Mutating a minibinder against a hydrogenase maturation protease

How can a small helical protein cover a greasy patch that has charges of both signs on its rim? Its nonpolar side chains must fit the patch, while its polar groups must find partners or stay in water. That is the problem posed by this site on a hydrogenase maturation protease from sulfur-oxidizing symbionts.

Target sequence: MPPILLIGYGNLARGDDALGPLLLDRIRPWIKQQGLPVDLLQEHQLQAELIMDLRERDLVIFIDASVGINSAIDFRRVEPEDNSSFTTHAVSPGTLLKTCINLYAEAPADTYVLSIRGYDFSLGEALSQQAAENLVAAIEFLKKHLNKRITETTGKPA

Starting binder, 65 residues: SAAEIERRGEELLRQFIRFVFSGKGTVAEVKAWYNRALAQPLSDDIRRRFELVLQYYLENPELFQ

The two are predicted to dock like this:
């Protein structure tokens, strides 16, 4: 199993909510060309069974759209998050991480969210111009992050 | 083959986790699903993971209401 997992999630039919899945589509050729040990999962939304995919990973990056950030992108560590009920609350990166710890007493060594600023989430809309620019910034950031991570673990530039 | 058993076991476990965390099953239905799954050829790792999910469900009823 590849030690690095990227999970891009969002609704492809809802404008800028497509940013997470679209980042995966855009970065996939580069990952293959570089032969990087990275697994890619595209999800409409996060679901509890994804804890099976978090197991035995060194790095997991969740990638989504956000309206709550003032920059083009935000990159932050995921903290384990308690959930009051799985049947009444949406699954988040934090609740997945907590569930993985609670069930298996283990978690990925490092877990992050890469949020990409979105603007228009209307049904049937294409990616907004500003979101498309932010997507480019996110791709450049993620390529640099992965190159640095792989260099640090192998001693070889990617 | 062992690879096919592992792949089927992983699929069964995903379905079980999805059912359990949906909150749509009664305790009896969750236990019945668990018992049917453990009647299948499963690796020791997959069997242990089924056991951990059922234990978590039974020990935390407030999370699945």
């Amino acid at each position: 199993m590849p030690p690095i997992l990227l999970i891009g999630y969002g609704n492809l039919a809802r404008g800028d909510d497509a940013l997470g899945p679209l980042l995966l589509d855009r970065i996939r050729p580069w990952i293959k060309q570089q032969g990087l040990p990275v697994d890619l999962l595209q999800e409409h939304q996060l679901q509890a069974e994804l804890i099976m995919d978090l197991r035995e990973r060194d790095l997991v990056i969740f990638i989504d759209a956000s309206v709550g950030i003032n920059s083009a992108i935000d990159f932050r560590r995921v903290e384990p998050e308690d959930n009051s009920s799985f049947t009444t609350h949406a699954v988040s990166p934090g609740t997945l991480l907590k569930t993985c710890i609670n069930l298996y007493a283990e978690a990925p060594a490092d877990t992050y969210v890469l949020s990409i600023r979105g603007y228009d989430f209307s049904l049937g809309e294409a990616l907004s111009q500003q979101a498309a620019e932010n997507l480019v910034a996110a791709i450049e950031f993620l390529k640099k992050h992965l190159n640095k991570r792989i260099t640090e673990t192998t001693g070889k530039p990617a | 083959s062992a690879a096919e058993i592992e792949r089927r076991g992983e699929e069964l476990l995903r379905q079980f986790i999805r059912f359990v965390f949906s909150g749509k099953g009664t305790v009896a239905e969750v236990k019945a699903w668990y018992n049917r799954a453990l009647a299948q050829p499963l690796s020791d790792d997959i069997r242990r993971r089924f056991e951990l999910v059922l234990q978590y469900y039974l020990e935390n009823p407030e999370l699945f209401q």

On the target, A48, I51, M52, F86, L103 and Y104 supply much of the nonpolar surface, with acidic E49 and D53 and basic R55 alongside. The binder meets them with helix 1, helix 3 and its C-terminal loop. Structures and outcomes alike are computed, with a score for the modelled interface standing in for any experiment. Each design carries one mutation in the binder and is compared with the parent, meaning the best design so far.

1. What happens when a charge in helix 1 is reversed, with E to R at position 11? Result: the design ranks about level with the parent. Neither the glutamate nor the arginine has a lasting contact with the target, which probably leaves the sign of this charge with little to act on. The starting binder remains the parent.

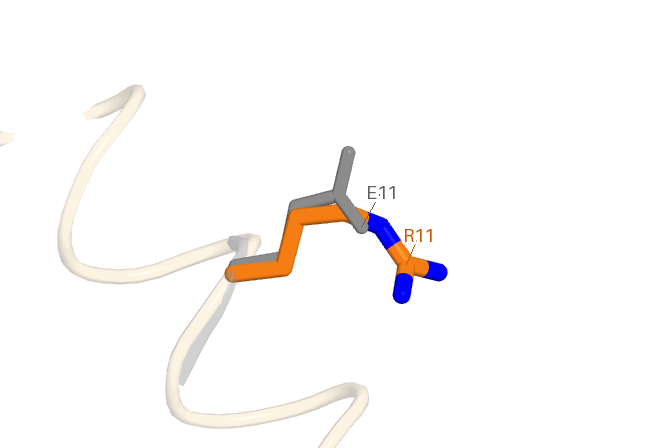
E to R at binder position 11, with the old side chain in gray and the new one in orange; target residues, blue in these close-ups, are too distant to appear here. The close-ups each come from a single predicted structure, whose polar contacts are dashed; only those that persist from model to model count as bonds in the text.

2. How does helix 3 respond to one more methylene group, from V to I at position 53? Result: the score is essentially unchanged. Isoleucine rests against the target's L103 just as valine does, while binder residues R49 and L52 stop packing against the target's Y104. Either branched side chain seems adequate beside L103, and the parent keeps valine.

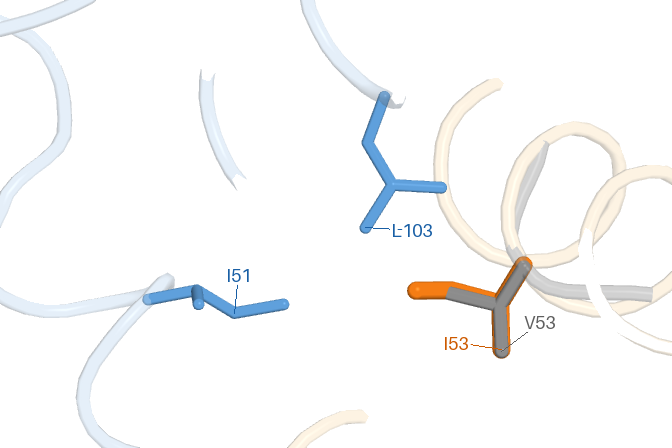
V to I at binder position 53, shown with target residues I51 and L103.

3. What follows from a charge reversal in helix 2, K to E at position 31? Result: the design is superior by the score. Neither residue engages the target consistently, so the contacts do not explain the gain. An effect on the binder's overall charge or its own fold is possible, but that is conjecture. This design becomes the parent.

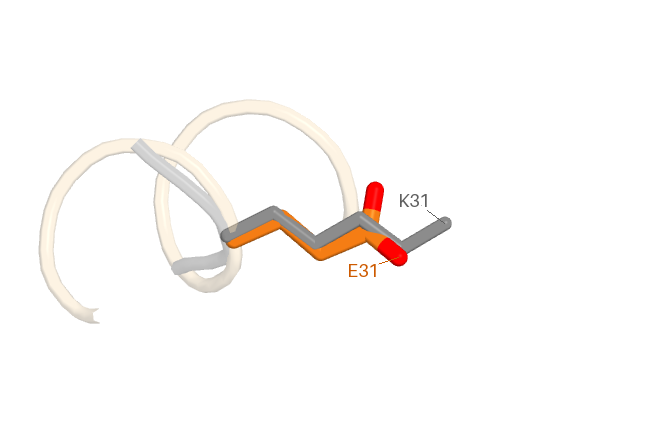
K to E at binder position 31, with no target residue near enough to show.

4. In the C-terminal loop, what is the effect of F to L at position 64? Result: the modelled interface deteriorates. The phenylalanine lies against the target's F86, whereas leucine finds no stable partner. The neighbouring binder residue L63 also loses its packing with S84 and F86 and its backbone hydrogen bond to F86, although binder F21 gains contact with L103. Leucine is hydrophobic too, so its shape may be what suits this loop less well. F64 stays.

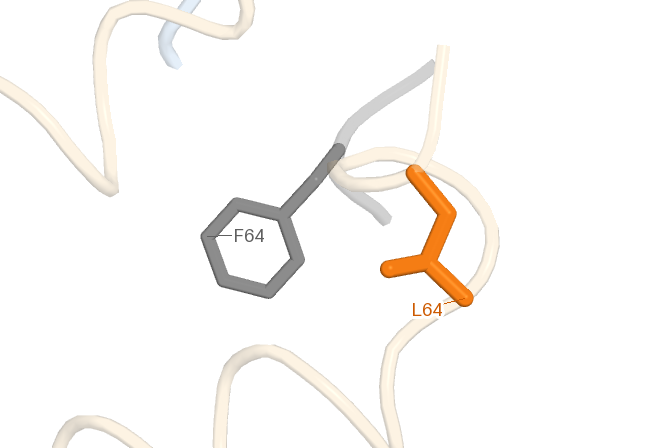
F to L at binder position 64, with the old binder overlaid on the new pose and no target residue in drawing range.

5. What does a larger ring do in helix 3, with Y to W at position 56? Result: the ranking hardly moves. Tryptophan keeps the tyrosine's packing against target residues F86, N102 and L103, and reaches T99 as well. Elsewhere, binder R49 moves away from the target's R55 and hydrogen bonds to the backbone of L103, while binder I17 loses touch with I51. There appears to be room for either ring, with no net benefit from the bigger one. Tyrosine is retained.

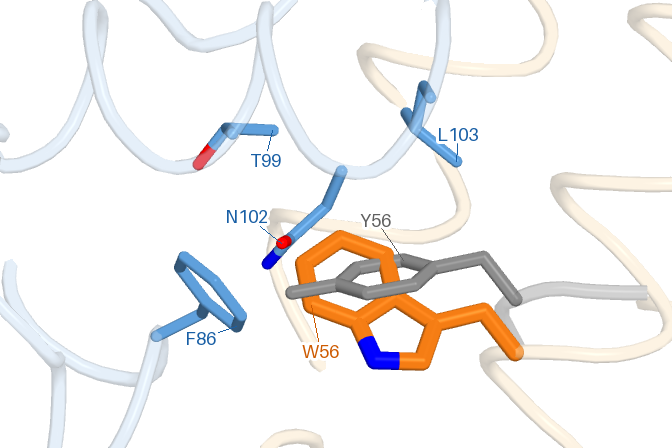
Y to W at binder position 56, among target residues F86, T99, N102 and L103.

6. And what about a small hydroxyl-bearing residue there, Y to T at position 56? Result: the design ranks far worse. Where tyrosine spans the target's F86, N102 and L103, threonine only grazes L103. Binder L52 also shifts its packing from Y104 to L103. The likely lesson is that a hydroxyl on a short side chain cannot replace the reach and broad face of a ring. The parent stands.

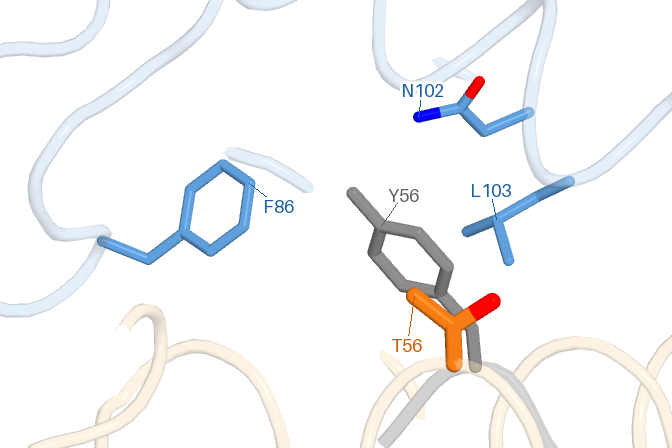
Y to T at binder position 56, beside target residues F86, N102 and L103.

7. How does an amide fare, with Y to N at position 56? Result: this design is far inferior by the score. Asparagine lies against the target's L103 but gives up F86 and N102, and a new contact from binder F21 to L103 does not make up the difference. Taken together, tyrosine, tryptophan, threonine and asparagine suggest that this position needs a large aromatic side chain to bridge the target's loop and helix. Y56 is kept.

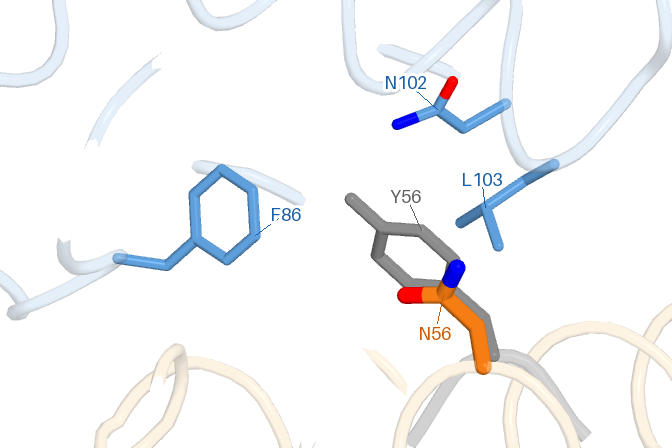
Y to N at binder position 56, with target residues F86, N102 and L103.

8. What comes of shortening an acid in helix 1, E to D at position 10? Result: the modelled interface improves. Glutamate packs against the target's M52, while aspartate only brushes it. Farther off, binder F21 picks up L103, and binder R49 gains a backbone hydrogen bond to Y104 and a salt bridge with E106. Drawing a carboxylate back from a nonpolar methionine may let the binder settle more comfortably, though the contacts cannot establish the cause. The new parent carries D10 and E31.

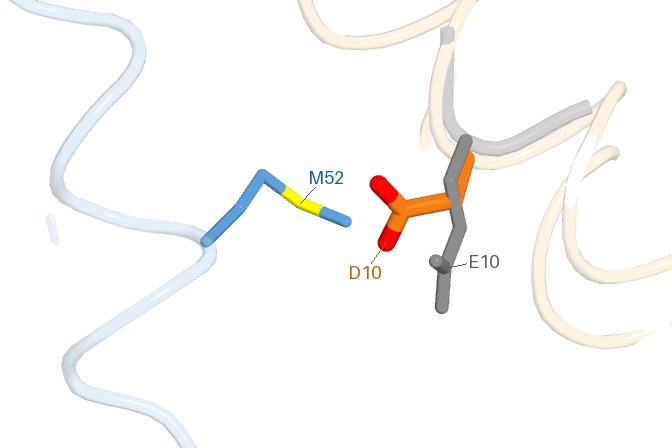
E to D at binder position 10, next to target residue M52.

9. Back in the loop, what happens with F to S at position 64? Result: the design ranks much worse than the parent. Serine has none of the phenylalanine's contact with the target's F86. In helix 3, binder R49 loses its hydrogen bond to Y104 and its salt bridge with E106, and binder L52 comes off Y104, while D10 moves closer to M52. Removing the ring may disturb how the binder sits well beyond the loop itself. The mutation is dropped.

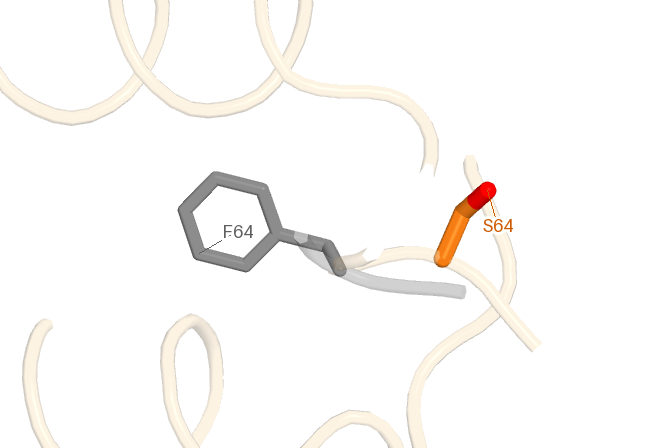
F to S at binder position 64, with the old binder superposed on the new pose and no target residue close enough to include.

10. Does side-chain length matter at the binder's last residue, with Q to N at position 65? Result: the two designs score about alike. Each makes a backbone hydrogen bond to the target's T87. A bond that involves the main chain plausibly depends little on the length of the amide side chain. The parent keeps glutamine.

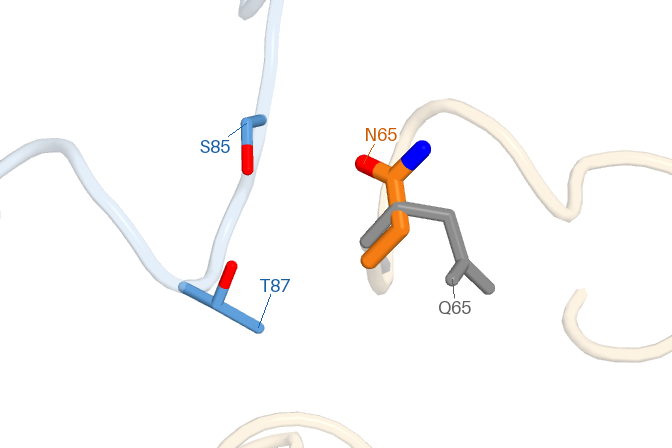
Q to N at binder position 65, shown with target residues S85 and T87.

11. What is the effect of removing a positive charge from helix 3, by R to Q at position 49? Result: the design ranks better. The arginine has a mixed environment: it makes a salt bridge with the target's E106 and a backbone hydrogen bond to Y104, and packs on Y104 and R55, but that places it beside R55's positive charge. Glutamine gives up E106 and R55, while packing against Y104 and hydrogen bonding to it. Binder L52 gains L103 as binder F21 loses it. A neutral amide probably helps by holding Y104 without the repulsion. Q49 joins D10 and E31 in the parent.

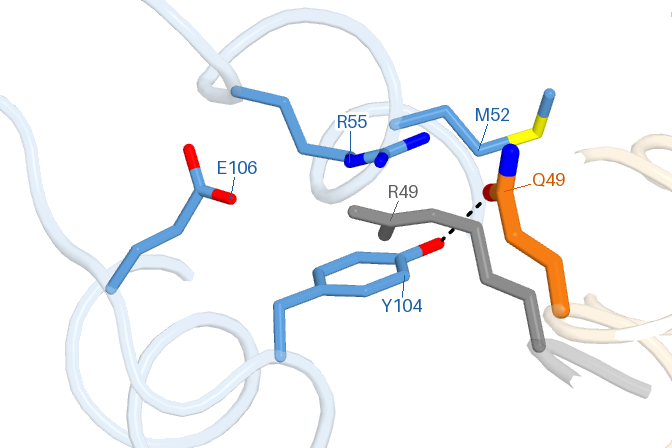
R to Q at binder position 49, with target residues M52, R55, Y104 and E106.

12. What does a charge reversal do on the contact face of helix 1, R to E at position 14? Result: the modelled interface deteriorates sharply. Both side chains pack against the target's E49 and M52, but only arginine forms the salt bridge with D53. Binder R18 also loses Q47, and binder Q49 comes up against R55. The glutamate puts a negative charge by the acidic E49 and D53, so a lost attraction is likely compounded by repulsion. R14 remains.

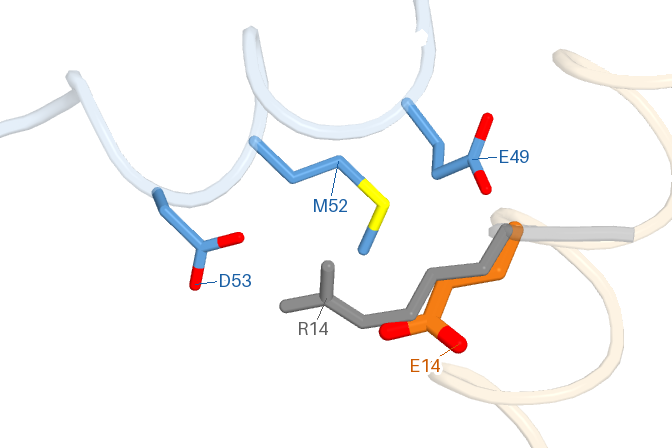
R to E at binder position 14, near target residues E49, M52 and D53.

13. And if another arginine in helix 3 is replaced, with R to S at position 48? Result: there is no appreciable change in rank. In the starting binder this arginine lies near the target's R55, but in the current parent it has no persistent contact, and neither does serine. There may simply be little repulsion left to relieve. The parent is unchanged.

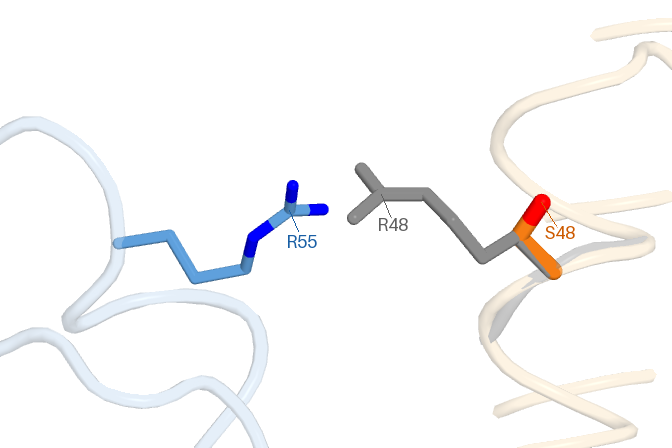
R to S at binder position 48, shown with target residue R55.

14. How does the loop take a polar ring, F to H at position 64? Result: the design is roughly on a par with the parent. Histidine holds no regular contact with the target's F86. Binder Y56 also loses its packing on F86 and its hydrogen bond to N102, and binder L63 loses S84. Since leucine, serine and histidine all lose the F86 contact, that loss alone cannot explain their different outcomes. A flat aromatic ring may support the loop in a way the contacts do not reveal. Phenylalanine stays in the parent.

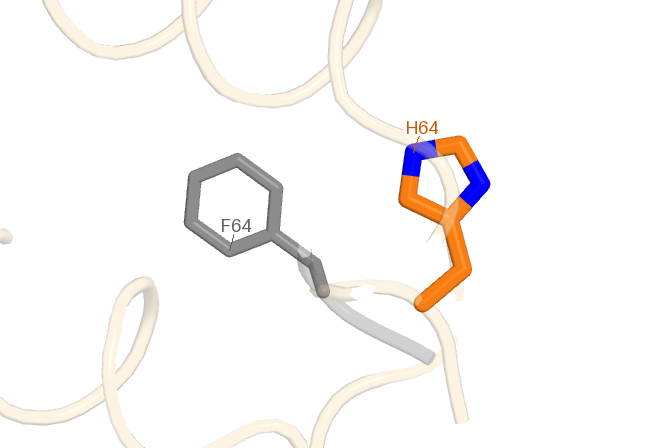
F to H at binder position 64, with the old binder laid over the new pose and no target residue near enough to draw.

15. What happens when helix 1 trades a ring for a charged chain, F to K at position 21? Result: by the score, the design is greatly inferior. Phenylalanine sits against the target's A48, F86 and T99. Lysine makes none of those contacts and hydrogen bonds to the backbone of L103, with the binder now in a different pose. Burying a charge on this largely nonpolar surface would be costly, which suggests that the ring helps fix the binder's position. F21 is retained.

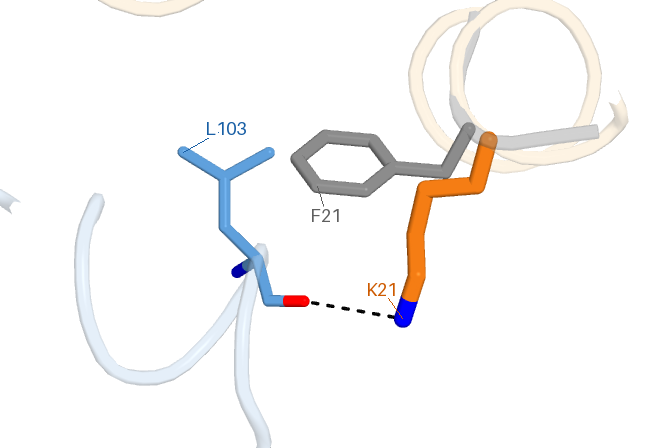
F to K at binder position 21, with the old binder overlaid on the new pose and target residue L103 shown.

16. With Q49 now in the parent, how does Q to N at position 65 fare? Result: the ranking is again about the same. Both residues make backbone hydrogen bonds to the target's S85 and T87, and binder Q49 gains some packing against R55. The terminus seems indifferent to amide length in this background too, and glutamine stays.

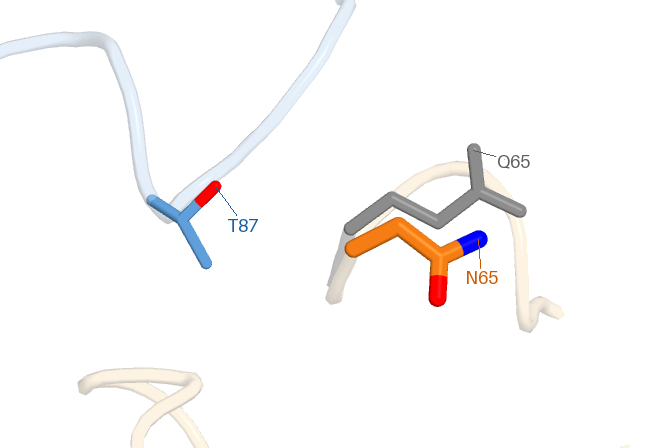
Q to N at binder position 65, beside target residue T87.

17. What does reversing a charge in helix 3 do, with E to R at position 51? Result: the modelled interface neither improves nor deteriorates noticeably. Neither side chain keeps in contact with the target, so the position probably faces solvent and accepts either charge. The mutation is not carried forward.

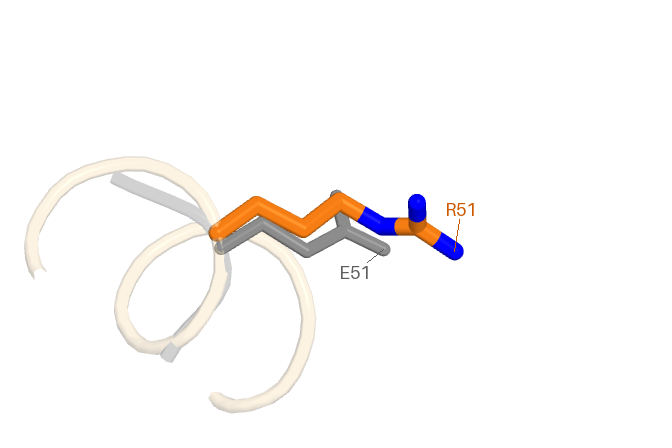
E to R at binder position 51, with no target residue within drawing distance.

The best design overall is the one from trial 11, which combines E to D at position 10, K to E at position 31 and R to Q at position 49. It ranks far better than the starting binder, and its interface is predicted with confidence.

Final binder: SAAEIERRGDELLRQFIRFVFSGKGTVAEVEAWYNRALAQPLSDDIRRQFELVLQYYLENPELFQ

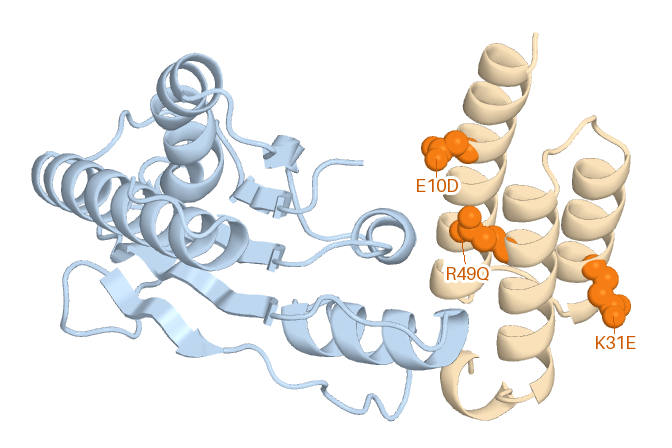
The final complex, with the target in pale blue, the binder in pale orange and the side chains that differ from the start as orange spheres.

So what does this target want from a binder? The predictions favor an aromatic core, with binder F21 against the target's A48, F86 and T99, and a large ring, tyrosine or tryptophan, at binder position 56 across F86, N102 and L103. Aliphatic side chains surround it: binder L13 and I17 cover M52, and L52 and V53 cover L103, although of these only position 53 is varied. In the binder's loop, L63 and Q65 make backbone hydrogen bonds with the target's S85 to T87 stretch, and position 64 does best with phenylalanine or histidine.

At the rim, the predictions favor a positive charge at binder position 14 for the target's D53, and neutral glutamine over arginine at position 49, by Y104 and R55. The salt bridges from binder R18 to E49 and binder D45 to R55 follow the same charge pattern but are untested. Aspartate at binder position 10 and glutamate at 31 are also preferred, for less certain reasons. What the models disfavor is lysine at 21, a small polar residue at 56, leucine or serine at 64, and an acid at 14 facing the target's own acids.